The site on this peptidoglycan-binding protein, the target, posed a mixed chemical problem. Loops rich in serine, glycine and threonine offered polar groups that need hydrogen-bond partners once water is displaced, while aromatic and aliphatic side chains offered nonpolar surface to cover. The binder facing it was a 69-residue minibinder with three helices.

Target sequence: MVGPDTWRALVTGSSGGSGGSSGLLTHSQAAAKFSAAGITWSSSGGCSDRNSSACTSFDGLRQASADGAVALRGASGCALNITGGTETGHASGTYSHWNGYKLDFAMTSCLTNYVTGTFPYSGKRGDGASLYTAPSGNVYANEGSHWDVTFLN

Starting binder: QQNYYESDYKEVDELFPAYYFVVKYKKNKRIRRELIRIYKEYKRLRKEGLITAKQSVEMFHYFVKLLQQ

Structure prediction before any mutation:
Amino acid sequence: MVGPDTWRALVTGSSGGSGGSSGLLTHSQAAAKFSAAGITWSSSGGCSDRNSSACTSFDGLRQASADGAVALRGASGCALNITGGTETGHASGTYSHWNGYKLDFAMTSCLTNYVTGTFPYSGKRGDGASLYTAPSGNVYANEGSHWDVTFLN
Amino acid sequence: QQNYYESDYKEVDELFPAYYFVVKYKKNKRIRRELIRIYKEYKRLRKEGLITAKQSVEMFHYFVKLLQQ
């Protein structure tokens, strides 16, 4: 039985901000992990400056998120191209791109077939994006031109 | 600061239902019942304006950790 006081008791002993702790990577560290796994990345501006929305940056990416992308590469066998990382210009929030929880992947038929054939459909977002939620705790949002993946693995 | 709080409400409101959708595949009946109770309480608190954005994030985080067990 869960009531207002039950959930409050559970969060009191474990309340704390996410982000800014050990387990965050520099851009170079994340890029090395992706290159070793055969993952590519690109940006419209051809850059990696975290403070430009035209760049793709991995500075401040959670190691768990990078590991999740590597696992996706290995499990799917698909070519993966990351088009969005920790750079500015994405939605705010605790589980944001900026805080290292999300990566955008270029839409390909391989990735789409893998996600929709492997993970349960889990509804639509208010903007109409279809969602698929992996048992590992990752949410895949079909944003049309990209898969936006939230890594809570 | 105002945008931060509104962003967290929106973020949780988008993610929590996606995770709830897959609770039905959780094989452990005791954990599944607890997840259902937590989500229903979140929806009630949110509808009644009884939960802050920070509490929403914390409740969602706990839910996800429990789902992963």
């Amino acid at each position: 039985m869960v009531g207002p006081d039950t959930w409050r008791a559970l969060v009191t002993g474990s309340s704390g901000g996410s982000g800014g702790s050990s387990g965050l990577l520099t851009h170079s560290q994340a890029a090395a992990k992706f290159s070793a796994a055969g993952i590519t990345w690109s940006s419209s501006g051809g850059c990696s400056d975290r403070n430009s929305s035209a760049c793709t940056s991995f500075d401040g990416l959670r190691q768990a998120s990078a590991d999740g992308a590597v696992a996706l590469r290995g499990a799917s066998g698909c070519a993966l191209n990351i088009t969005g990382g920790t750079e500015t210009g994405h939605a705010s929030g605790t589980y944001s791109h900026w805080n290292g929880y999300k990566l955008d992947f270029a839409m390909t038929s391989c990735l789409t077939n893998y996600v929709t054939g492997t993970f349960p459909y889990s509804g639509k977002r208010g903007d109409g994006a279809s969602l698929y939620t992996a048992p590992s705790g990752n949410v895949y949002a079909n944003e049309g031109s990209h898969w936006d993946v939230t890594f809570l693995n | 600061q105002q945008n931060y709080y509104e962003s967290d409400y929106k973020e949780v409101d988008e993610l929590f239902p996606a995770y709830y959708f897959v609770v039905k595949y959780k094989k452990n009946k005791r954990i599944r019942r607890e997840l259902i109770r937590i989500y229903k309480e979140y929806k009630r608190l949110r509808k009644e304006g009884l939960i802050t954005a920070k509490q929403s994030v914390e409740m969602f985080h706990y839910f996800v950790k429990l789902l992963q067990q």

All structures and binding outcomes described here were computed, not measured. Each round made one mutation in the baseline, meaning the best design up to that point, and compared the two.

## Round 1: A18Y

Binder Ala18, in helix 1, hydrogen-bonded through its backbone to target Thr133. With tyrosine there, the design came out far behind in the prediction and had no reliable bound pose. Such a close backbone approach probably left too little room for a ring.

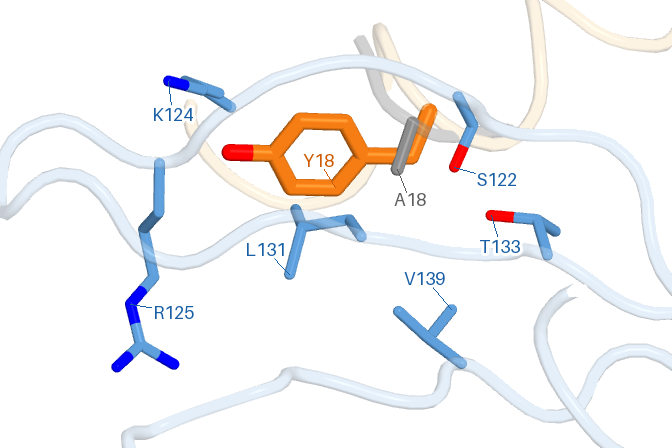
A18Y near target Thr133 and Val139, with the old side chain gray, the new one orange and target residues blue. The close-ups each come from a single predicted structure, whose polar contacts are dashed; a bond that most other predictions lack is treated as absent in the text.

## Round 2: Y4T

Tyr4, early in the binder's first helix, only grazed target Thr94. Threonine came out about level in the prediction and was not kept. It made no lasting contact with the target, suggesting that the ring had contributed little.

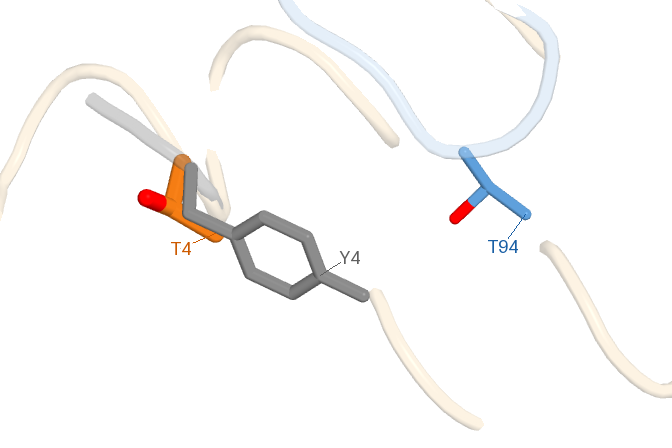
Y4T beside target Thr94.

## Round 3: E41H

Histidine replaced binder Glu41, which lay in helix 2 against target Val2 and Pro4. The prediction put this variant far behind. It could not be placed on the target with confidence, and the old contacts did not reveal whether charge or shape was responsible.

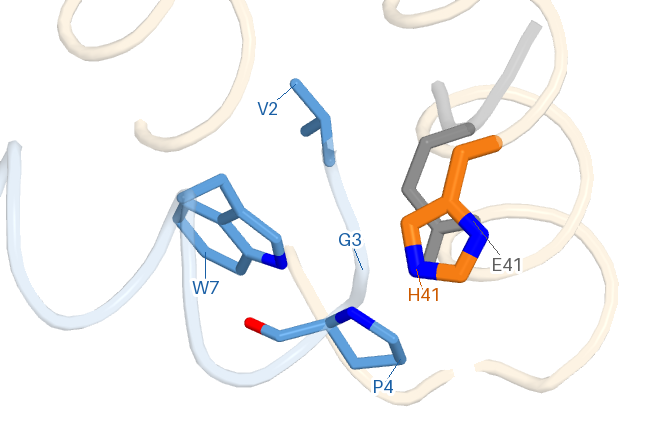
E41H laid onto the baseline pose, near target Val2, Pro4 and Trp7.

## Round 4: E14M

On helix 1, binder Glu14 rested against target Arg125. Its mutation to methionine came out far behind in the prediction, leaving the binding geometry uncertain. Methionine is similarly long but neutral, so the likely loss was attraction to the positively charged arginine.

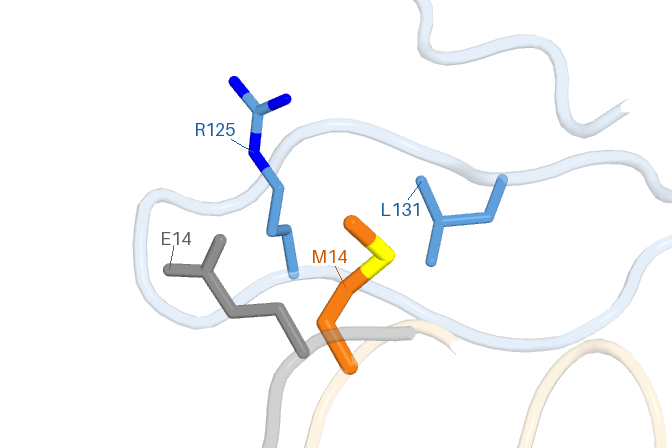
E14M with target Arg125 and Leu131.

## Round 5: Y62K

Binder Tyr62, in helix 3, contacted target Leu10 and was changed to lysine. The variant fell far behind in the prediction, and no dependable complex emerged. A flexible, charged side chain was probably a poor substitute for a broad ring beside leucine.

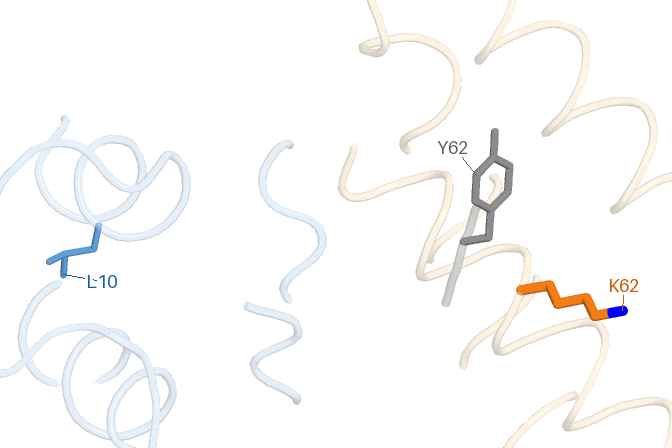
Y62K next to target Leu10.

## Round 6: E11N

Glu11, in the binder's first helix, lay against target Gly93 and Tyr95 and hydrogen-bonded to the backbone of Thr94 and Tyr95. Asparagine came out far behind in the prediction, without a well-defined pose. A carboxylate can accept hydrogen bonds from successive backbone NH groups, an arrangement the shorter, neutral amide probably could not reproduce.

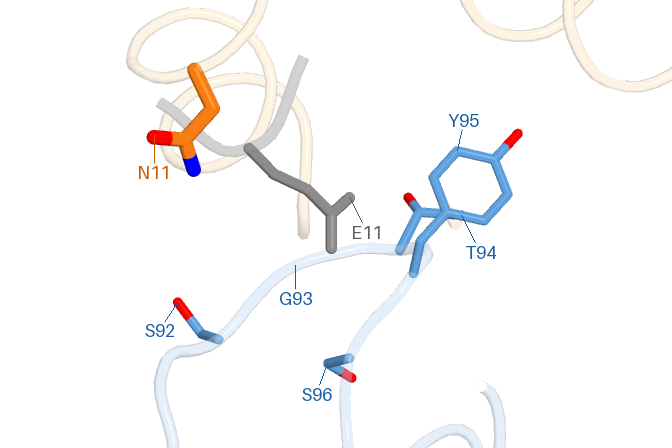
E11N at the target loop from Ser92 to Ser96.

## Round 7: L15D

Aspartate took the place of binder Leu15, which reached from helix 1 to target Tyr95 and Val139. This design landed far behind in the prediction, with no trustworthy placement. Burying a charge against nonpolar groups strips away its water with little compensation, which plausibly explained the result.

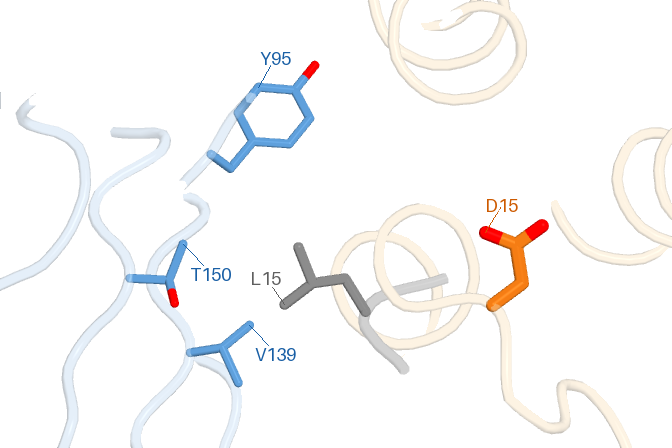
L15D laid onto the baseline pose, among target Tyr95, Val139 and Thr150.

## Round 8: H61L

Binder His61, in helix 3, made only glancing contact with target Tyr95. Leucine there came out far behind in the prediction and gave no convincing bound arrangement. So slight a contact did not explain so large a loss, though the position may have needed a polar side chain.

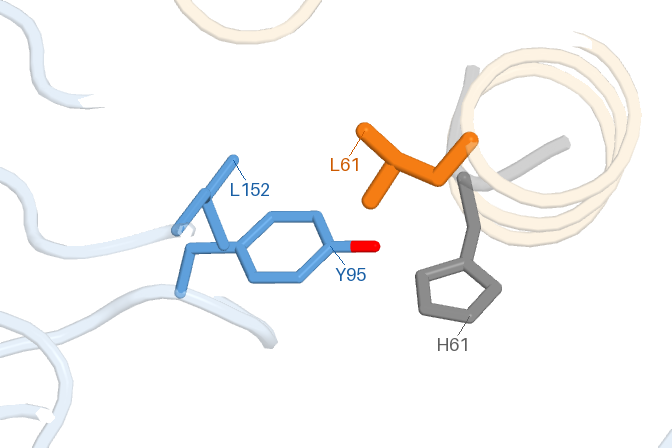
H61L laid onto the baseline pose, near target Tyr95 and Leu152.

## Round 9: Q68L

At the end of helix 3, binder Gln68 hydrogen-bonded to the backbone of target Ser136 and Leu152. Changing it to leucine left the design far behind in the prediction, its pose unresolved. Leucine's side chain cannot form hydrogen bonds, so this end of the helix probably lost an anchor.

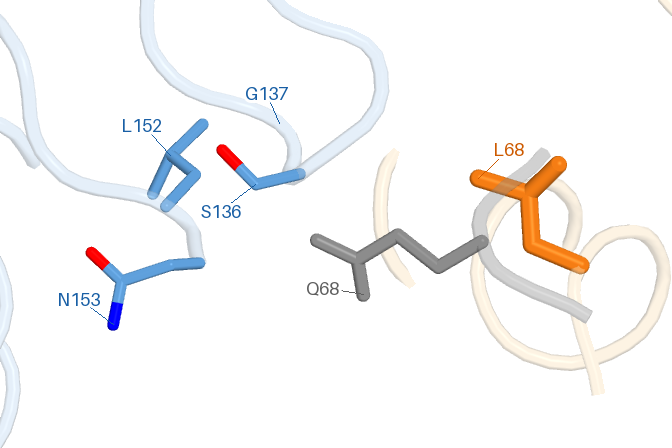
Q68L laid onto the baseline pose, near target Ser136, Leu152 and Asn153.

## Round 10: A18N

Binder Ala18, whose backbone bonded to target Thr133, was now changed to asparagine. It came out far behind in the prediction, and no reliable pose was found. Asparagine and tyrosine differ chemically but both exceed alanine in size, making crowding a reasonable shared explanation.

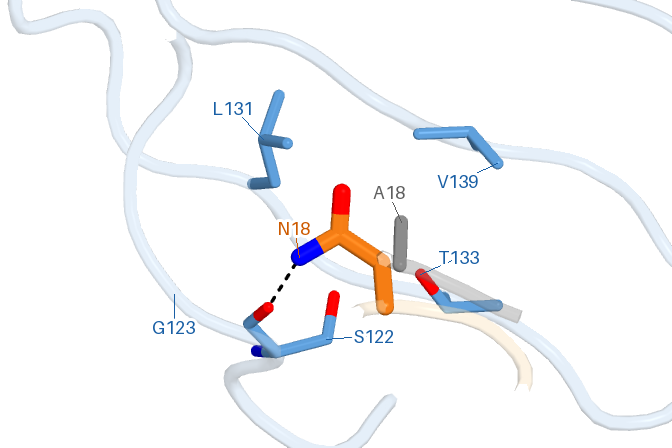
A18N among target Leu131, Thr133 and Val139.

## Round 11: E11Y

Tyrosine replaced binder Glu11, the hydrogen-bond partner of the target backbone at Thr94 and Tyr95. The prediction placed it far behind the baseline, still the starting design, and could not settle on a complex. Like asparagine, tyrosine lacks the carboxylate that seemed to suit this loop.

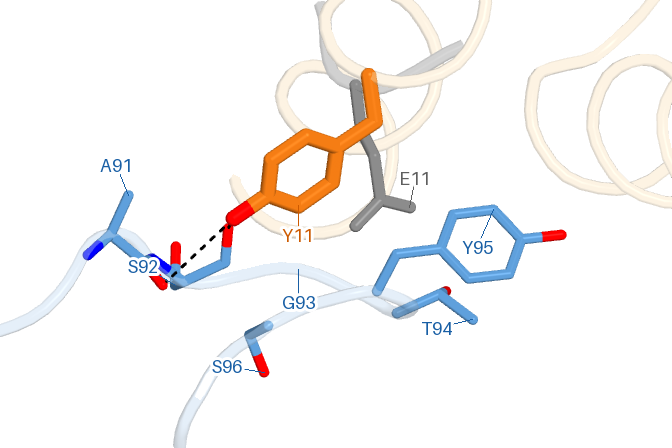
E11Y at the target loop from Ala91 to Ser96.

## Round 12: E58Q

Binder Glu58, in helix 3, brushed target Val11 and Ser15. With glutamine there, the design came out ahead in the prediction and became the baseline. Gln58 lightly touched target Val11 and Ser14, while binder Ile51 lost its contact with target Trp7. These contacts did not account for the gain, although a neutral amide may have been easier to accommodate beside valine than a charge.

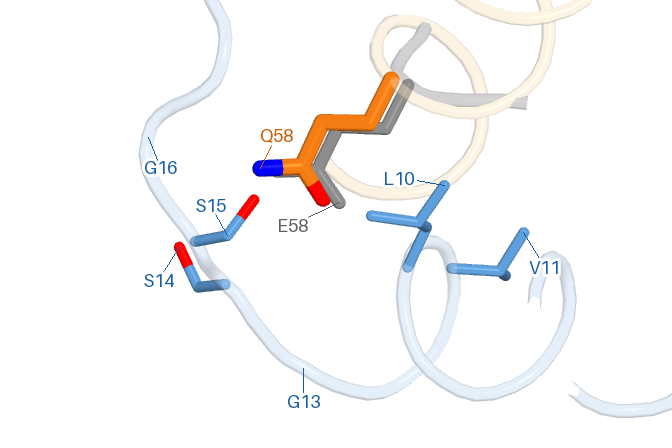
E58Q near target Val11, Ser14 and Ser15.

## Round 13: S7Y

In helix 1, binder Ser7 sat against target Ser92. Mutation to tyrosine came out far behind the E58Q baseline in the prediction. The binder had no well-supported position, perhaps because a large ring could not fit where serine met the loop.

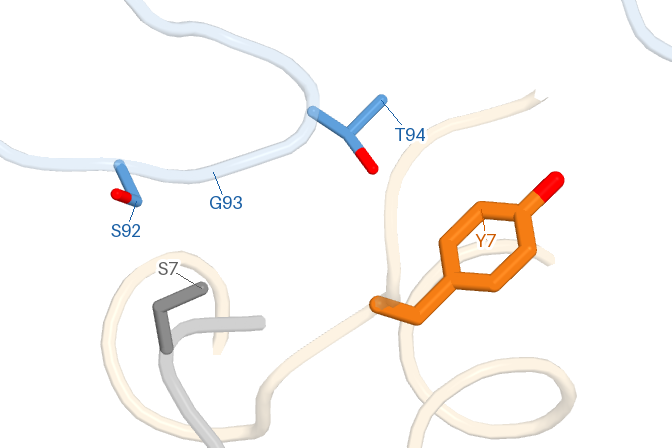
S7Y laid onto the baseline pose, beside target Ser92, Gly93 and Thr94.

## Round 14: E11Y

The mutation from round 11 was repeated with E58Q present. Here binder Glu11 contacted target Gly93, Thr94 and Tyr95 and retained its hydrogen bonds to their loop's backbone. Tyrosine again came out far behind in the prediction, without a credible pose, suggesting that the change in helix 3 had not eased the need for glutamate.

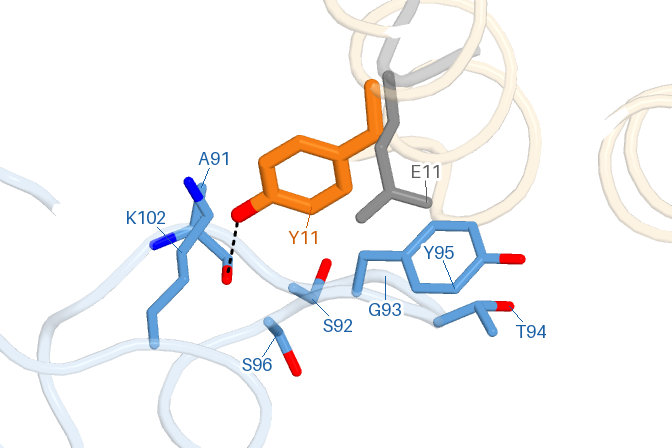
E11Y with target Gly93, Thr94, Tyr95 and Lys102.

## Round 15: H61D

Aspartate replaced binder His61, which in this baseline skimmed target Gly17 and Tyr95. The prediction put the variant ahead, and H61D was carried forward with E58Q. Asp61 only grazed target Tyr95, so direct contact offered no clear explanation. Together with the leucine result, this suggested a position that favored a polar or negatively charged group over a greasy one.

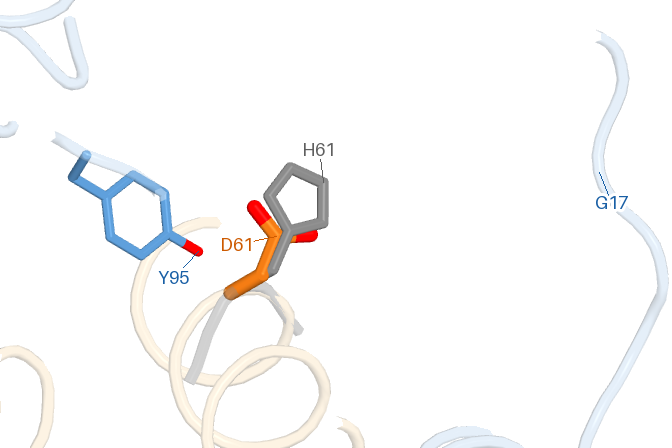
H61D near target Gly17 and Tyr95.

## Round 16: M59D

Binder Met59, in helix 3, leaned on target Trp7. Aspartate at this position came out far behind in the prediction, with no dependable binding mode. Methionine can mold itself to an indole ring, whereas a short, charged side chain probably offered little packing and was costly to remove from water.

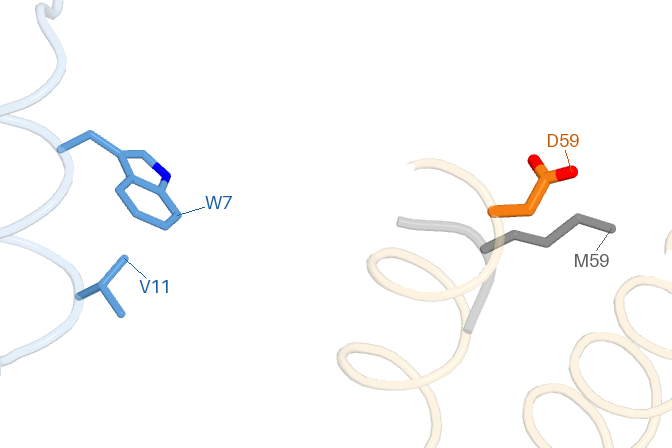
M59D beside target Trp7 and Val11.

## Round 17: Y19V

Binder Tyr19, in helix 1, contacted target Thr133, Gly137, Val139 and Leu152 and hydrogen-bonded to the Gly137 backbone. Its mutation to valine came out ahead in the prediction and joined E58Q/H61D in the baseline.

Val19 touched the same residues only lightly, without the hydrogen bond, and the pose shifted. Binder Leu15 gained contact with target Thr150, and binder Gln68 traded packing against target Ser136 for Asn153. Binder Val22 lost contact with target Pro120. Removing the ring may have let the helices settle more favorably, an example of how a residue with many contacts can still limit the overall fit.

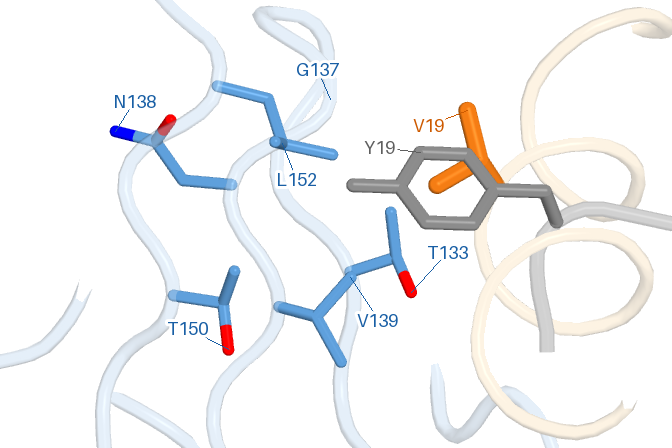
Y19V among target Thr133, Gly137, Val139 and Leu152.

## Round 18: V22Y

One turn further along helix 1, binder Val22 rested on target Thr133. Tyrosine there came out far behind in the prediction and was not retained. Tyr22 instead reached target Pro120, Ala134 and Pro135. Elsewhere, binder Tyr5 met target Ser92 and Gly93, binder Ser7 exchanged packing on Ser92 for a hydrogen bond to its backbone, and binder Gln68 lost target Asn153. These distant changes suggested that the ring had disturbed the seating of the whole binder.

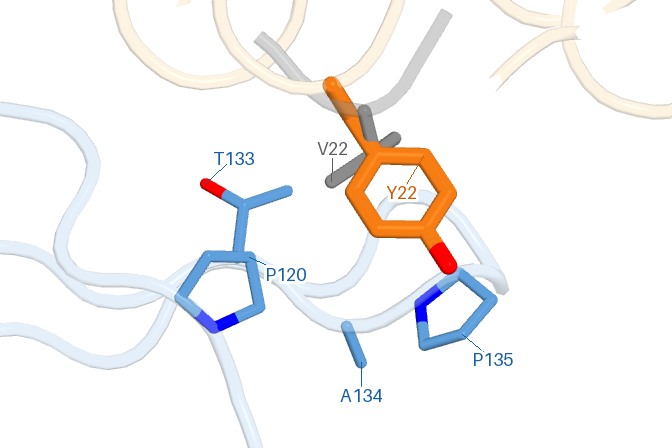
V22Y with target Pro120, Thr133, Ala134 and Pro135.

## Round 19: Y5G

Glycine replaced binder Tyr5, a helix 1 residue with no persistent target contact in the baseline. The two designs came out roughly even in the prediction, so the baseline stood. Gly5 made no steady contact either, consistent with a position that mattered little to the interface.

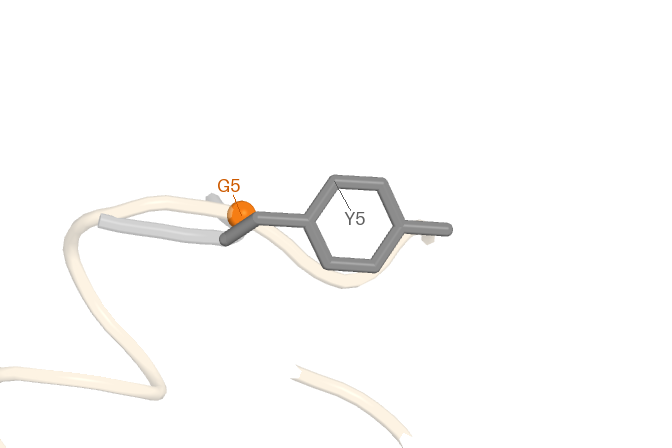
Y5G, with no target residue close enough to be drawn.

## What the predictions favored

The best design overall was E58Q/H61D/Y19V. It came out far ahead of the start in the prediction, with a confidently modelled interface.

Final binder: QQNYYESDYKEVDELFPAVYFVVKYKKNKRIRRELIRIYKEYKRLRKEGLITAKQSVQMFDYFVKLLQQ

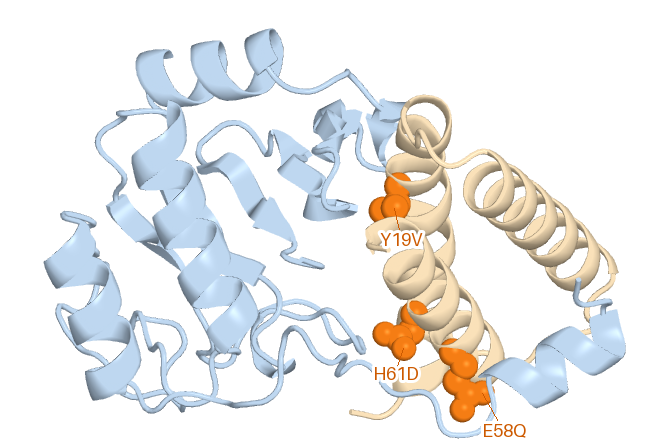
The final complex, with the target pale blue, the binder pale orange and the side chains of E58Q/H61D/Y19V as orange spheres.

The predictions favored a binder that met the target's exposed backbone with polar side chains. Binder Asp8 and Glu11 bonded to the target loop around Thr94 and Tyr95, and binder Gln68 to target Ser136 and Leu152, while binder Glu14 supplied an acid beside target Arg125. Nonpolar packing came from binder Leu15 against target Tyr95, Val139 and Thr150. Binder Phe21, Tyr25, Val57, Phe60 and Val64 added further packing, though they, like Asp8, were never varied.

Compact side chains were preferred at binder Ser7, Ala18, Val19 and Val22, and at the margins, glutamine at 58 and aspartate at 61. The predictions also favored keeping binder Tyr62, which ended up against target Trp7, along with Glu41 and Met59, although neither of those two showed clear target contact in the final model.

The changes to avoid, according to the predictions, were added bulk at binder positions 7, 18 and 22, charge at 15, 59 and 62, leucine at 61, and loss of the acids at 11 and 14 or the amide at 68.